# Antibody variants against antirepressor AbbA

The target is the antirepressor AbbA from Bacillaceae: MEKTKNDLLLSETEKDLLLEVLISQNYVKELVSCEITDIECGVKKTEEARIKKLNDLFDRIVDAGL

The starting antibody Fv, with heavy and light chains each numbered sequentially: VH: QVQLVQSGAEVKKPGASVKVSCKASGYIITYHATNWMRQAPGQGLEWMGWIHKNLGKITYADKFQGRVTFTLDTSISTAYMELSRLRSDDTAVYYCARADSKDGAFAYWGQGTLVTVSS VL: DVVMTQSPLSLPVTLGQPASISCRSSQSLLDSDGVNLLHWYLQKPGQSPQLLIYLASNRASGVPDRFSGSGSGTDFTLKISRVEAEDVGVYYCMQNIQEPVTFGQGTKLEIK

Predicted starting complex, target first:
Amino acid sequence: MEKTKNDLLLSETEKDLLLEVLISQNYVKELVSCEITDIECGVKKTEEARIKKLNDLFDRIVDAGL
Amino acid sequence: QVQLVQSGAEVKKPGASVKVSCKASGYIITYHATNWMRQAPGQGLEWMGWIHKNLGKITYADKFQGRVTFTLDTSISTAYMELSRLRSDDTAVYYCARADSKDGAFAYWGQGTLVTVSS
Amino acid sequence: DVVMTQSPLSLPVTLGQPASISCRSSQSLLDSDGVNLLHWYLQKPGQSPQLLIYLASNRASGVPDRFSGSGSGTDFTLKISRVEAEDVGVYYCMQNIQEPVTFGQGTKLEIK
């Protein structure tokens, strides 16, 4: 995988490892919550479909106890 | 279409409480912050805070801390603002509003609810 | 708190003439992406506020092109190239770079 300034390309194995680290550090709920909060406060902008997906993901994270 | 419809005008005496409703349609109310503003007669707009039910986050502007409560009934897609220990200077039109996620501006406003506090 | 200061507070304008409204903030409204979190609203008599300009310079849907916004950082301007009767009302700038969200005092535009 080659890196560019803002275009990090991860292999499937690297994606799995990153997810494992985020879960083990108990960061996934907080990170998704912060993303939603930033959008709702206007600090970040996104398409309506993405904010719905973020909320759906947050619900799944909560339901999974993460 | 996103739409916010508020409850009707209220007349209250000092010391009472008022609860204003804001019914949302065209979106999942728990997925977005519901913001509350007020406007005293002949004066400007004042932000009171917001609630995001799904995240369990509520922010009250300092001026209203301890007197205002935001709640939400998911089953009827309705947000509520309750203001207690009313004073005559709480006389205002109260608005609910939601931001557009693409720009962060309040693109969607309720029609307003006049609350009059008089002895 | 970010203080938003509008001038003038009262703006009598002859129909068909230009109008200009200033909004200044006590601190920069630029976010980390270089975007100004400054918005303009028009409240026509007896109505709720309506979004006019978002992110300093973008017209909201349905807003005529005689309205334009400019400025950056702490100094912003709303311009109307030719005022029409339907433009009467109170104009507010608003920032949401930080909480509490704050509005300017309002500028009342009237036809003289």

All structures and binding changes here are computed predictions, not measurements.

Trial 1. Heavy W50L replaces a CDR-H2 tryptophan that rests against target Thr37 and Cys41. Versus the starting design, W50L is predicted to bind worse. The variant has no reliable placement on the target, but leucine plausibly covers too little of the helix that lay under the broad ring. The start remains the working design.

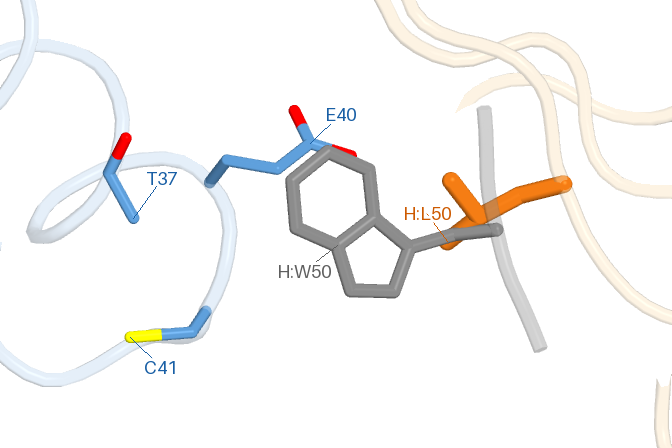
Heavy W50L near target Thr37, Glu40 and Cys41, with the old side chain in gray, the new one in orange and target residues in blue. Here and below, any dashes link polar atoms that lie close in one sampled model; the text counts only contacts that most of the models share.

Trial 2. A change is made to CDR-L3: light I97Y, where isoleucine only grazes target Val43. The predicted outcome for binding is a decline. The modelled complex is too uncertain to show new contacts, though an aromatic ring may be too bulky here. Light Ile97 stays.

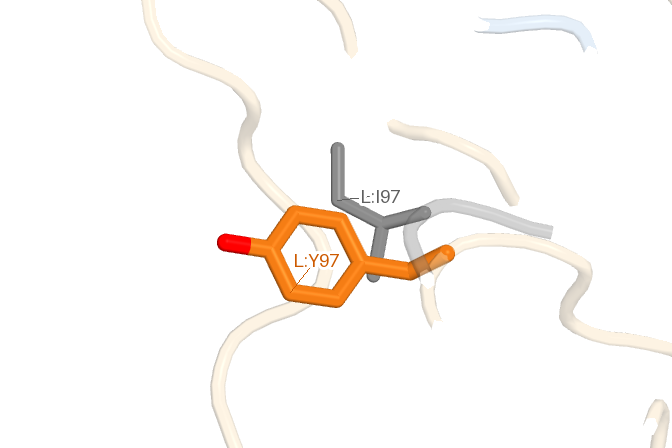
Light I97Y, with no target residue close enough to be drawn.

Trial 3. Heavy L55F alters a CDR-H2 leucine nestled against target Ser33, Ile36 and Phe58. Its predicted effect on binding, judged against the working design, is a reduction. No dependable binding arrangement emerges. Both side chains are hydrophobic, so the likelier problem is the size or shape of the rigid ring. The leucine is kept.

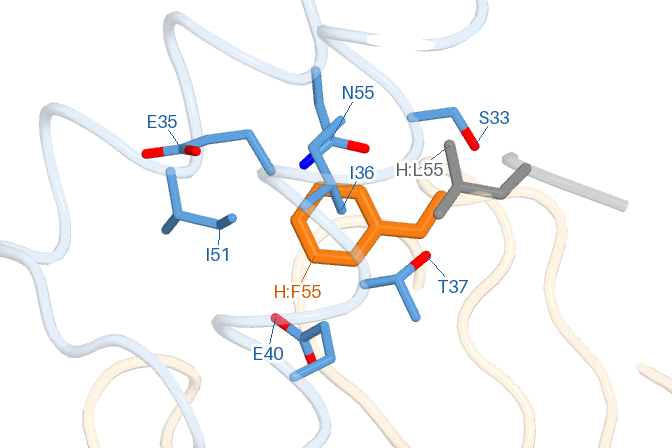
Heavy L55F laid onto the earlier design's pose, with target residues including Ser33, Ile36 and Thr37.

Trial 4. Light V35D puts an acid in CDR-L1, where valine scarcely reaches target Lys45. The prediction marks V35D as affinity-enhancing. The aspartate forms a salt bridge with Lys45, and turning a marginal contact into a charge pair probably explains the gain. The mutation joins the working design.

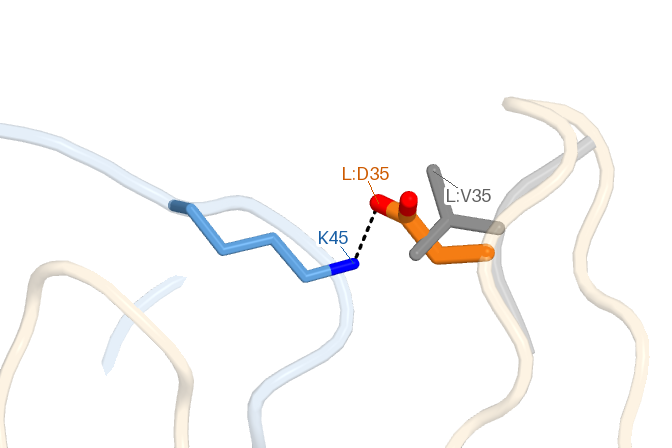
Light V35D beside target Lys45.

Trial 5. Heavy W50Y exchanges one aromatic residue for another, removing a tryptophan that now lies against target Cys41. After W50Y, the antibody is expected to hold the target far more loosely than the working design does. Its position on the target becomes uncertain. With leucine also falling short, the site seems to need tryptophan's large double ring, which is retained.

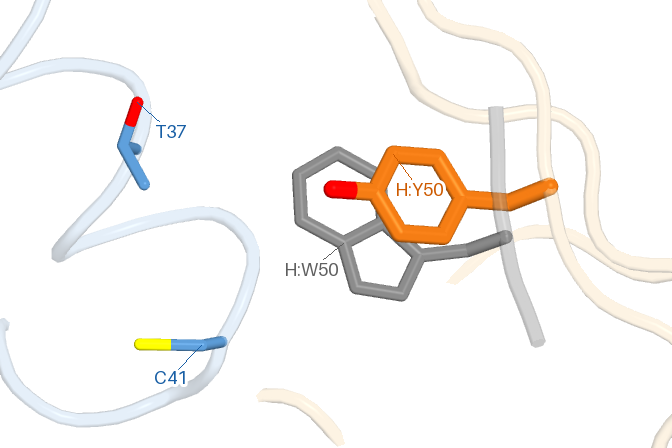
Heavy W50Y with target Thr37 and Cys41.

Trial 6. Next comes heavy K102L in CDR-H3, where lysine leans on target Glu47 and shares a backbone-to-backbone hydrogen bond with target Thr46. The predicted call is reduced binding. The new contacts cannot be read with confidence. Leucine could in principle make the same backbone bond, so the cost may lie in losing a positive charge near Glu47. The lysine stays.

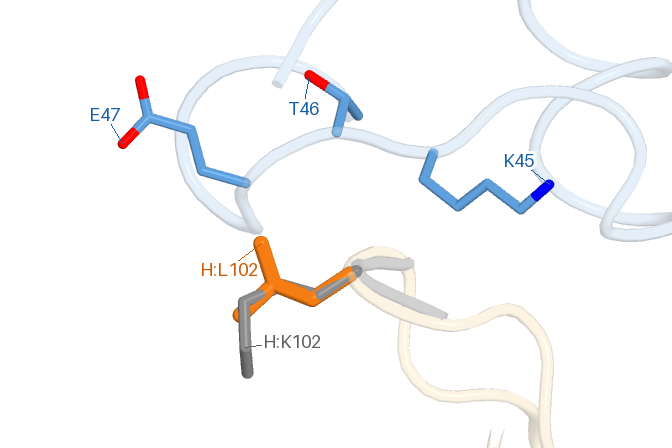
Heavy K102L alongside target Lys45, Thr46 and Glu47.

Trial 7. Light L37F enlarges a CDR-L1 leucine that brushes target Gly42 and Lys45. Versus the working design, L37F is predicted to bind far worse. There is no trustworthy model of its contacts, but the ring may crowd the target loop or neighboring antibody residues. A faint contact need not mean spare room. The mutation is dropped.

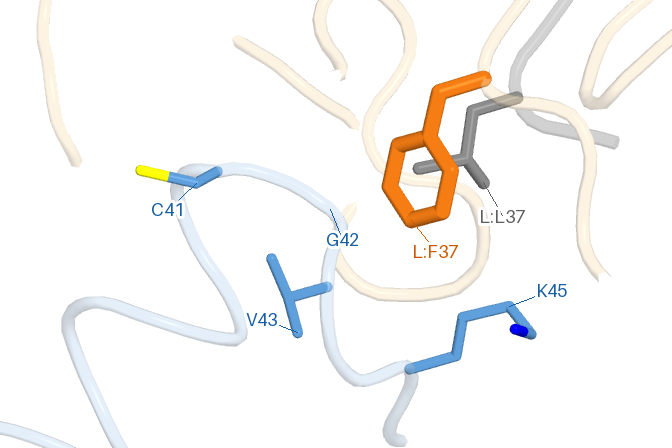
Light L37F near target Cys41, Gly42, Val43 and Lys45.

Trial 8. A change is made to CDR-H1: heavy A33I, at an alanine that touches target Glu40 and hydrogen-bonds to it through the backbone. The predicted outcome for binding is an improvement. Isoleucine keeps both interactions. Elsewhere, heavy Ser101 gains a hydrogen bond to target Glu48 and light Asn96 gains one to the backbone of target Cys41, while heavy His52 loses its packing against Glu40. The larger side chain may help indirectly, by adjusting how the loops sit. A33I is carried forward.

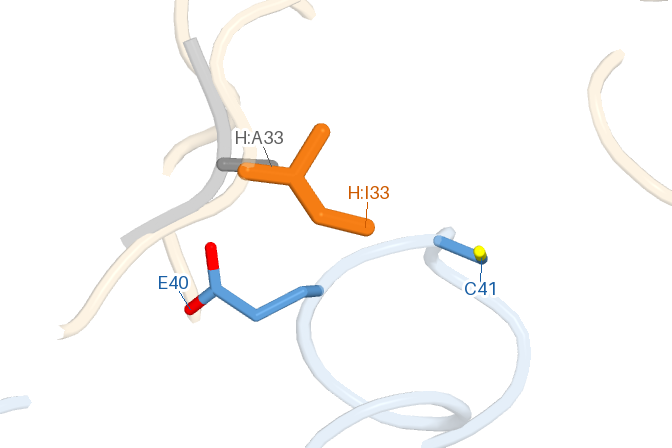
Heavy A33I with target Glu40 and Cys41.

Trial 9. Light D31Y replaces a CDR-L1 aspartate that forms a salt bridge with target Lys45. Its computed effect on binding, judged against the working design, is an improvement. The tyrosine settles against target Val43, light Asp33 picks up a salt bridge to Lys45, and heavy Ile33 now reaches target Cys41. The antibody seems to gain hydrophobic contact while a neighbor takes over the charge pairing. D31Y enters the working design.

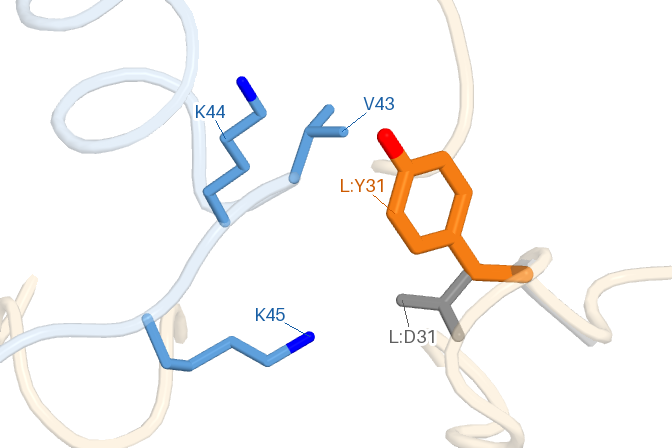
Light D31Y beside target Val43, Lys44 and Lys45.

Trial 10. Heavy G104R introduces arginine at a CDR-H3 glycine in faint contact with target Gly42 and Lys45. The prediction marks G104R as strongly affinity-reducing. Arginine hydrogen-bonds to the backbone of target Gly42 and Val43 and presses against Gly42, Lys44 and Lys45, bringing its positive charge close to that of Lys45. Heavy Lys102 loses its hold on target Thr46 and Glu47, and heavy Ile33 leaves target Cys41. Repulsion and displacement probably outweigh the added contacts, and the glycine stays.

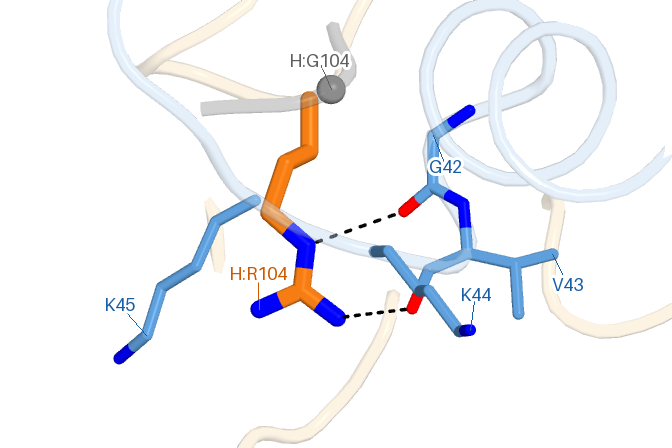
Heavy G104R with target Gly42, Val43, Lys44 and Lys45.

Trial 11. Heavy I33S puts a small polar residue where isoleucine contacts target Glu40 and Cys41 and makes a backbone hydrogen bond to Glu40. After I33S, the antibody is expected to grip far more loosely than the working design does. The complex cannot be modelled with confidence. Lost bulk is a possible cause, in keeping with isoleucine's advantage over alanine. Isoleucine is retained.

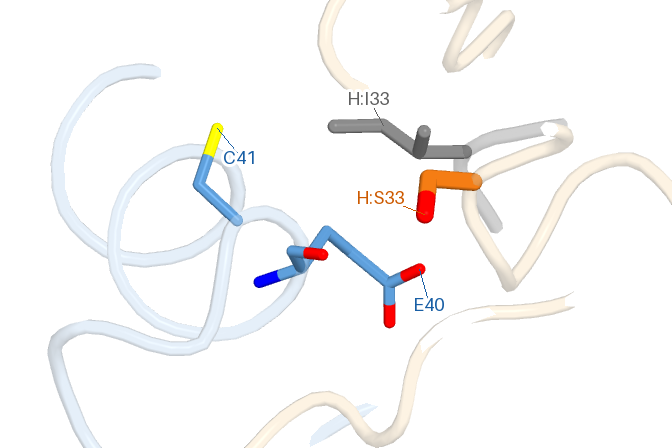
Heavy I33S laid onto the earlier design's pose, near target Glu40 and Cys41.

Trial 12. Next is heavy H32Y in CDR-H1, where histidine hydrogen-bonds to target Glu40 and Glu48 and sits against Glu40 and Ile51. The predicted call is greatly reduced binding. No clear docking arrangement results, but tyrosine probably cannot bridge the glutamates as the compact histidine ring does. The working design is unchanged.

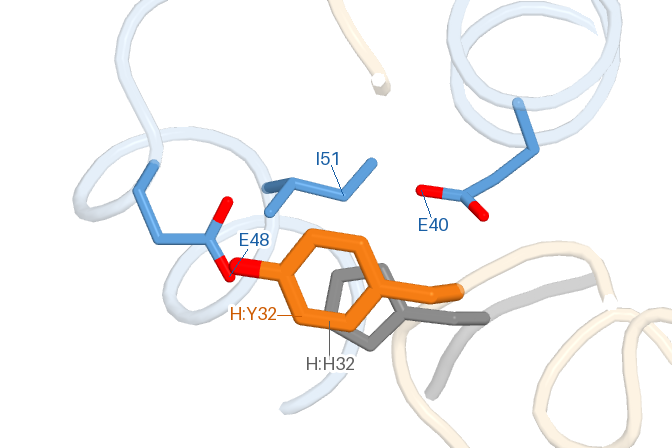
Heavy H32Y laid onto the earlier design's pose, with target Glu40, Glu48 and Ile51.

Trial 13. Light I97V trims the CDR-L3 isoleucine that skims target Val43. Versus the working design, I97V is predicted to bind about equally well. Valine makes the same glancing contact, and heavy Ile33 slips off target Cys41 at no evident cost. This peripheral position seems to tolerate a slightly smaller side chain more readily than a bulky tyrosine. Light Ile97 stays.

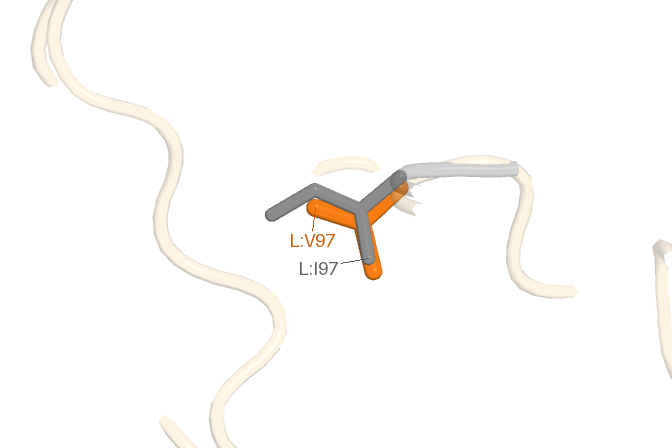
Light I97V, with no target residue near enough to appear.

Trial 14. A change is made to CDR-H1: heavy I33N, replacing the isoleucine that meets target Glu40 and Cys41. The predicted outcome for binding is essentially no change. Asparagine preserves the backbone hydrogen bond and packing with Glu40, though not the Cys41 contact. Since isoleucine and asparagine do similarly while alanine and serine trail isoleucine, size may matter more here than hydrophobicity. The working design keeps isoleucine.

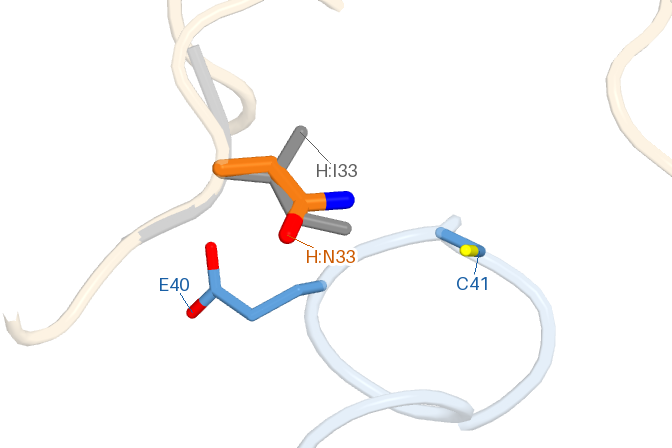
Heavy I33N next to target Glu40 and Cys41.

Trial 15. Heavy A99I enlarges a CDR-H3 alanine that only just reaches target Glu40. Its predicted effect on binding, judged against the working design, is an improvement. Isoleucine fits against target Glu40, Cys41 and Gly42, while heavy Ile33 gives up its contact with Cys41. The branched side chain likely fills space where the target helix turns into a loop. A99I is carried forward.

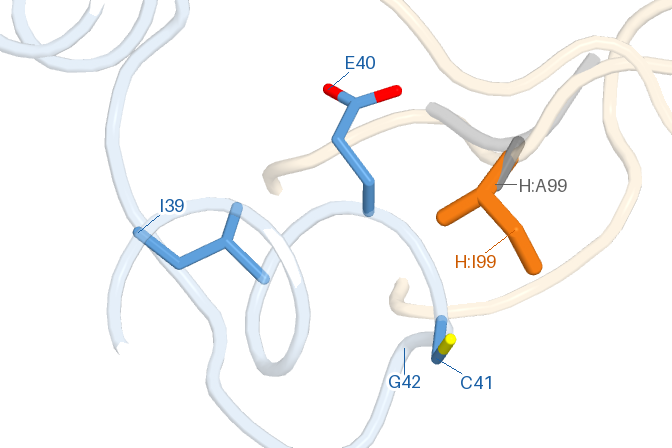
Heavy A99I with target Ile39, Glu40, Cys41 and Gly42.

Trial 16. Light L55I moves the branch point of a CDR-L2 leucine lying against target Lys45. The prediction marks L55I as roughly affinity-neutral. Isoleucine also contacts Lys45, although light Asp35 no longer packs against that lysine. Either isomer appears able to cover the lysine's hydrocarbon stem, and leucine remains in place.

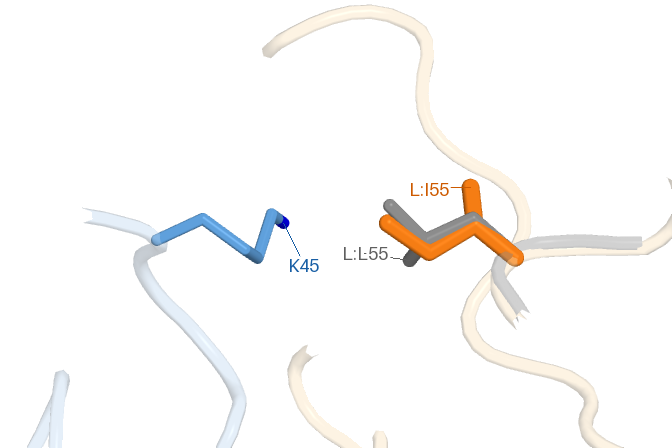
Light L55I beside target Lys45.

Trial 17. Heavy H32Y is now made with heavy Ile99 present, again replacing the histidine that bonds to target Glu40 and Glu48 and touches Ile51. After H32Y, the antibody is expected to hold on more loosely than the working design does. Tyrosine lies against Glu40, Glu48 and Ile51 and hydrogen-bonds to Glu48, but the bond to Glu40 is gone. This supports the idea that bridging both acids matters. Histidine stays.

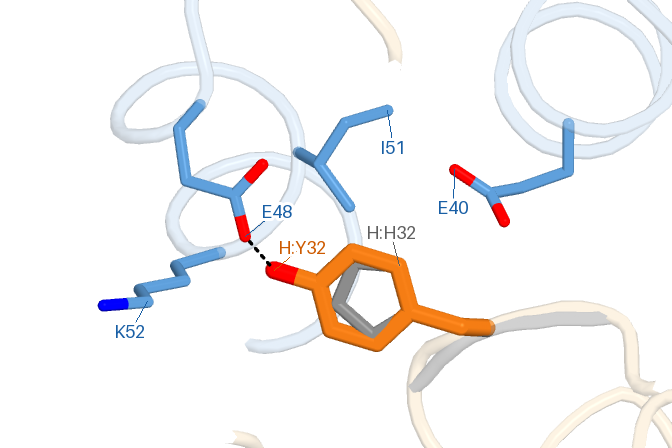
Heavy H32Y among target Glu40, Glu48, Ile51 and Lys52.

Trial 18. Heavy N54D swaps amide for acid at a CDR-H2 asparagine that hydrogen-bonds to target Asn55 and Asp59. The predicted call is greatly reduced binding. Those bonds disappear, and the new negative charge sits close to Asp59. Packing is also lost between heavy His32 and target Ile51, heavy His52 and target Ile36, and light Asp35 and target Lys45. Trading a hydrogen-bond donor for a repelling charge probably unsettles the wider interface. The asparagine is kept.

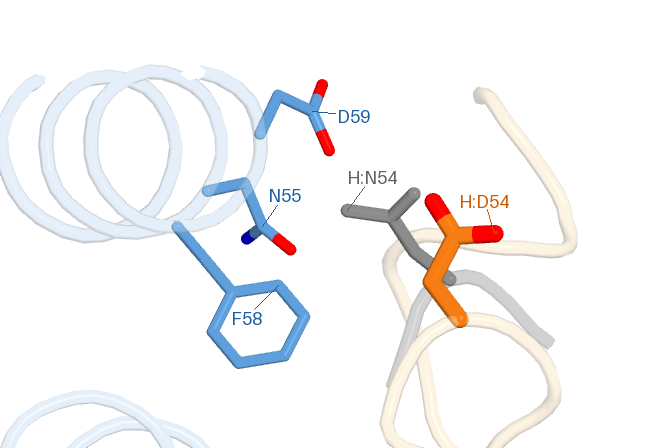
Heavy N54D near target Asn55, Phe58 and Asp59.

The best design of the series carries heavy A33I/A99I and light D31Y/V35D. It is predicted to bind far better than the start, and its interface is modelled with confidence.

Its sequence is: VH: QVQLVQSGAEVKKPGASVKVSCKASGYIITYHITNWMRQAPGQGLEWMGWIHKNLGKITYADKFQGRVTFTLDTSISTAYMELSRLRSDDTAVYYCARIDSKDGAFAYWGQGTLVTVSS VL: DVVMTQSPLSLPVTLGQPASISCRSSQSLLYSDGDNLLHWYLQKPGQSPQLLIYLASNRASGVPDRFSGSGSGTDFTLKISRVEAEDVGVYYCMQNIQEPVTFGQGTKLEIK

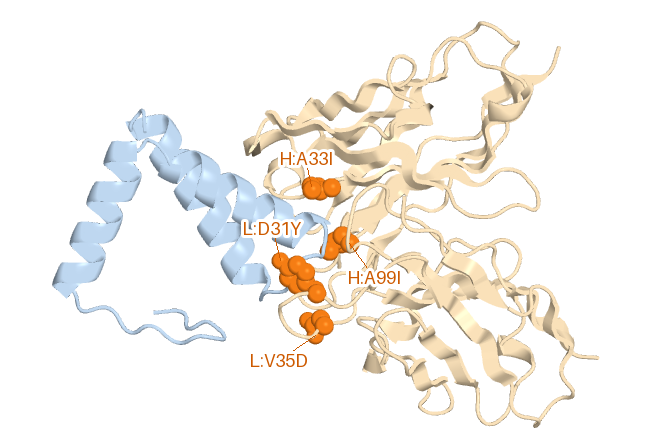
The whole final complex, with the target in pale blue, the antibody in pale orange and side chains that differ from the start as orange spheres.

Along AbbA's acidic helical surface, the predictions favor hydrogen-bond donors and positive partners. Heavy His32 bridges target Glu40 and Glu48, heavy Arg98 pairs with Glu48, and heavy Tyr31 and Asn54 between them engage target Asn55, Asp56 and Asp59. Shape appears to count too: a broad tryptophan at heavy 50 over target Thr37 and Cys41, leucine at heavy 55 against target Ile36 and Phe58, and isoleucine at heavy 99 where the helix ends. Heavy 33 does best with a medium-sized residue, either isoleucine or asparagine.

Around the target loop, the predictions favor acids at light 33 and 35 and an aliphatic residue at light 55 for target Lys45, with tyrosine at light 31 against target Val43. Heavy Ser101 and Lys102 hold the backbone of target Thr46, and lysine is preferred to leucine beside target Glu47. The things to avoid are like charges near target Lys45 or Asp59, aromatic rings at light 37, light 97 or heavy 55, smaller substitutes for heavy Trp50, tyrosine at heavy 32 and a very small side chain at heavy 33.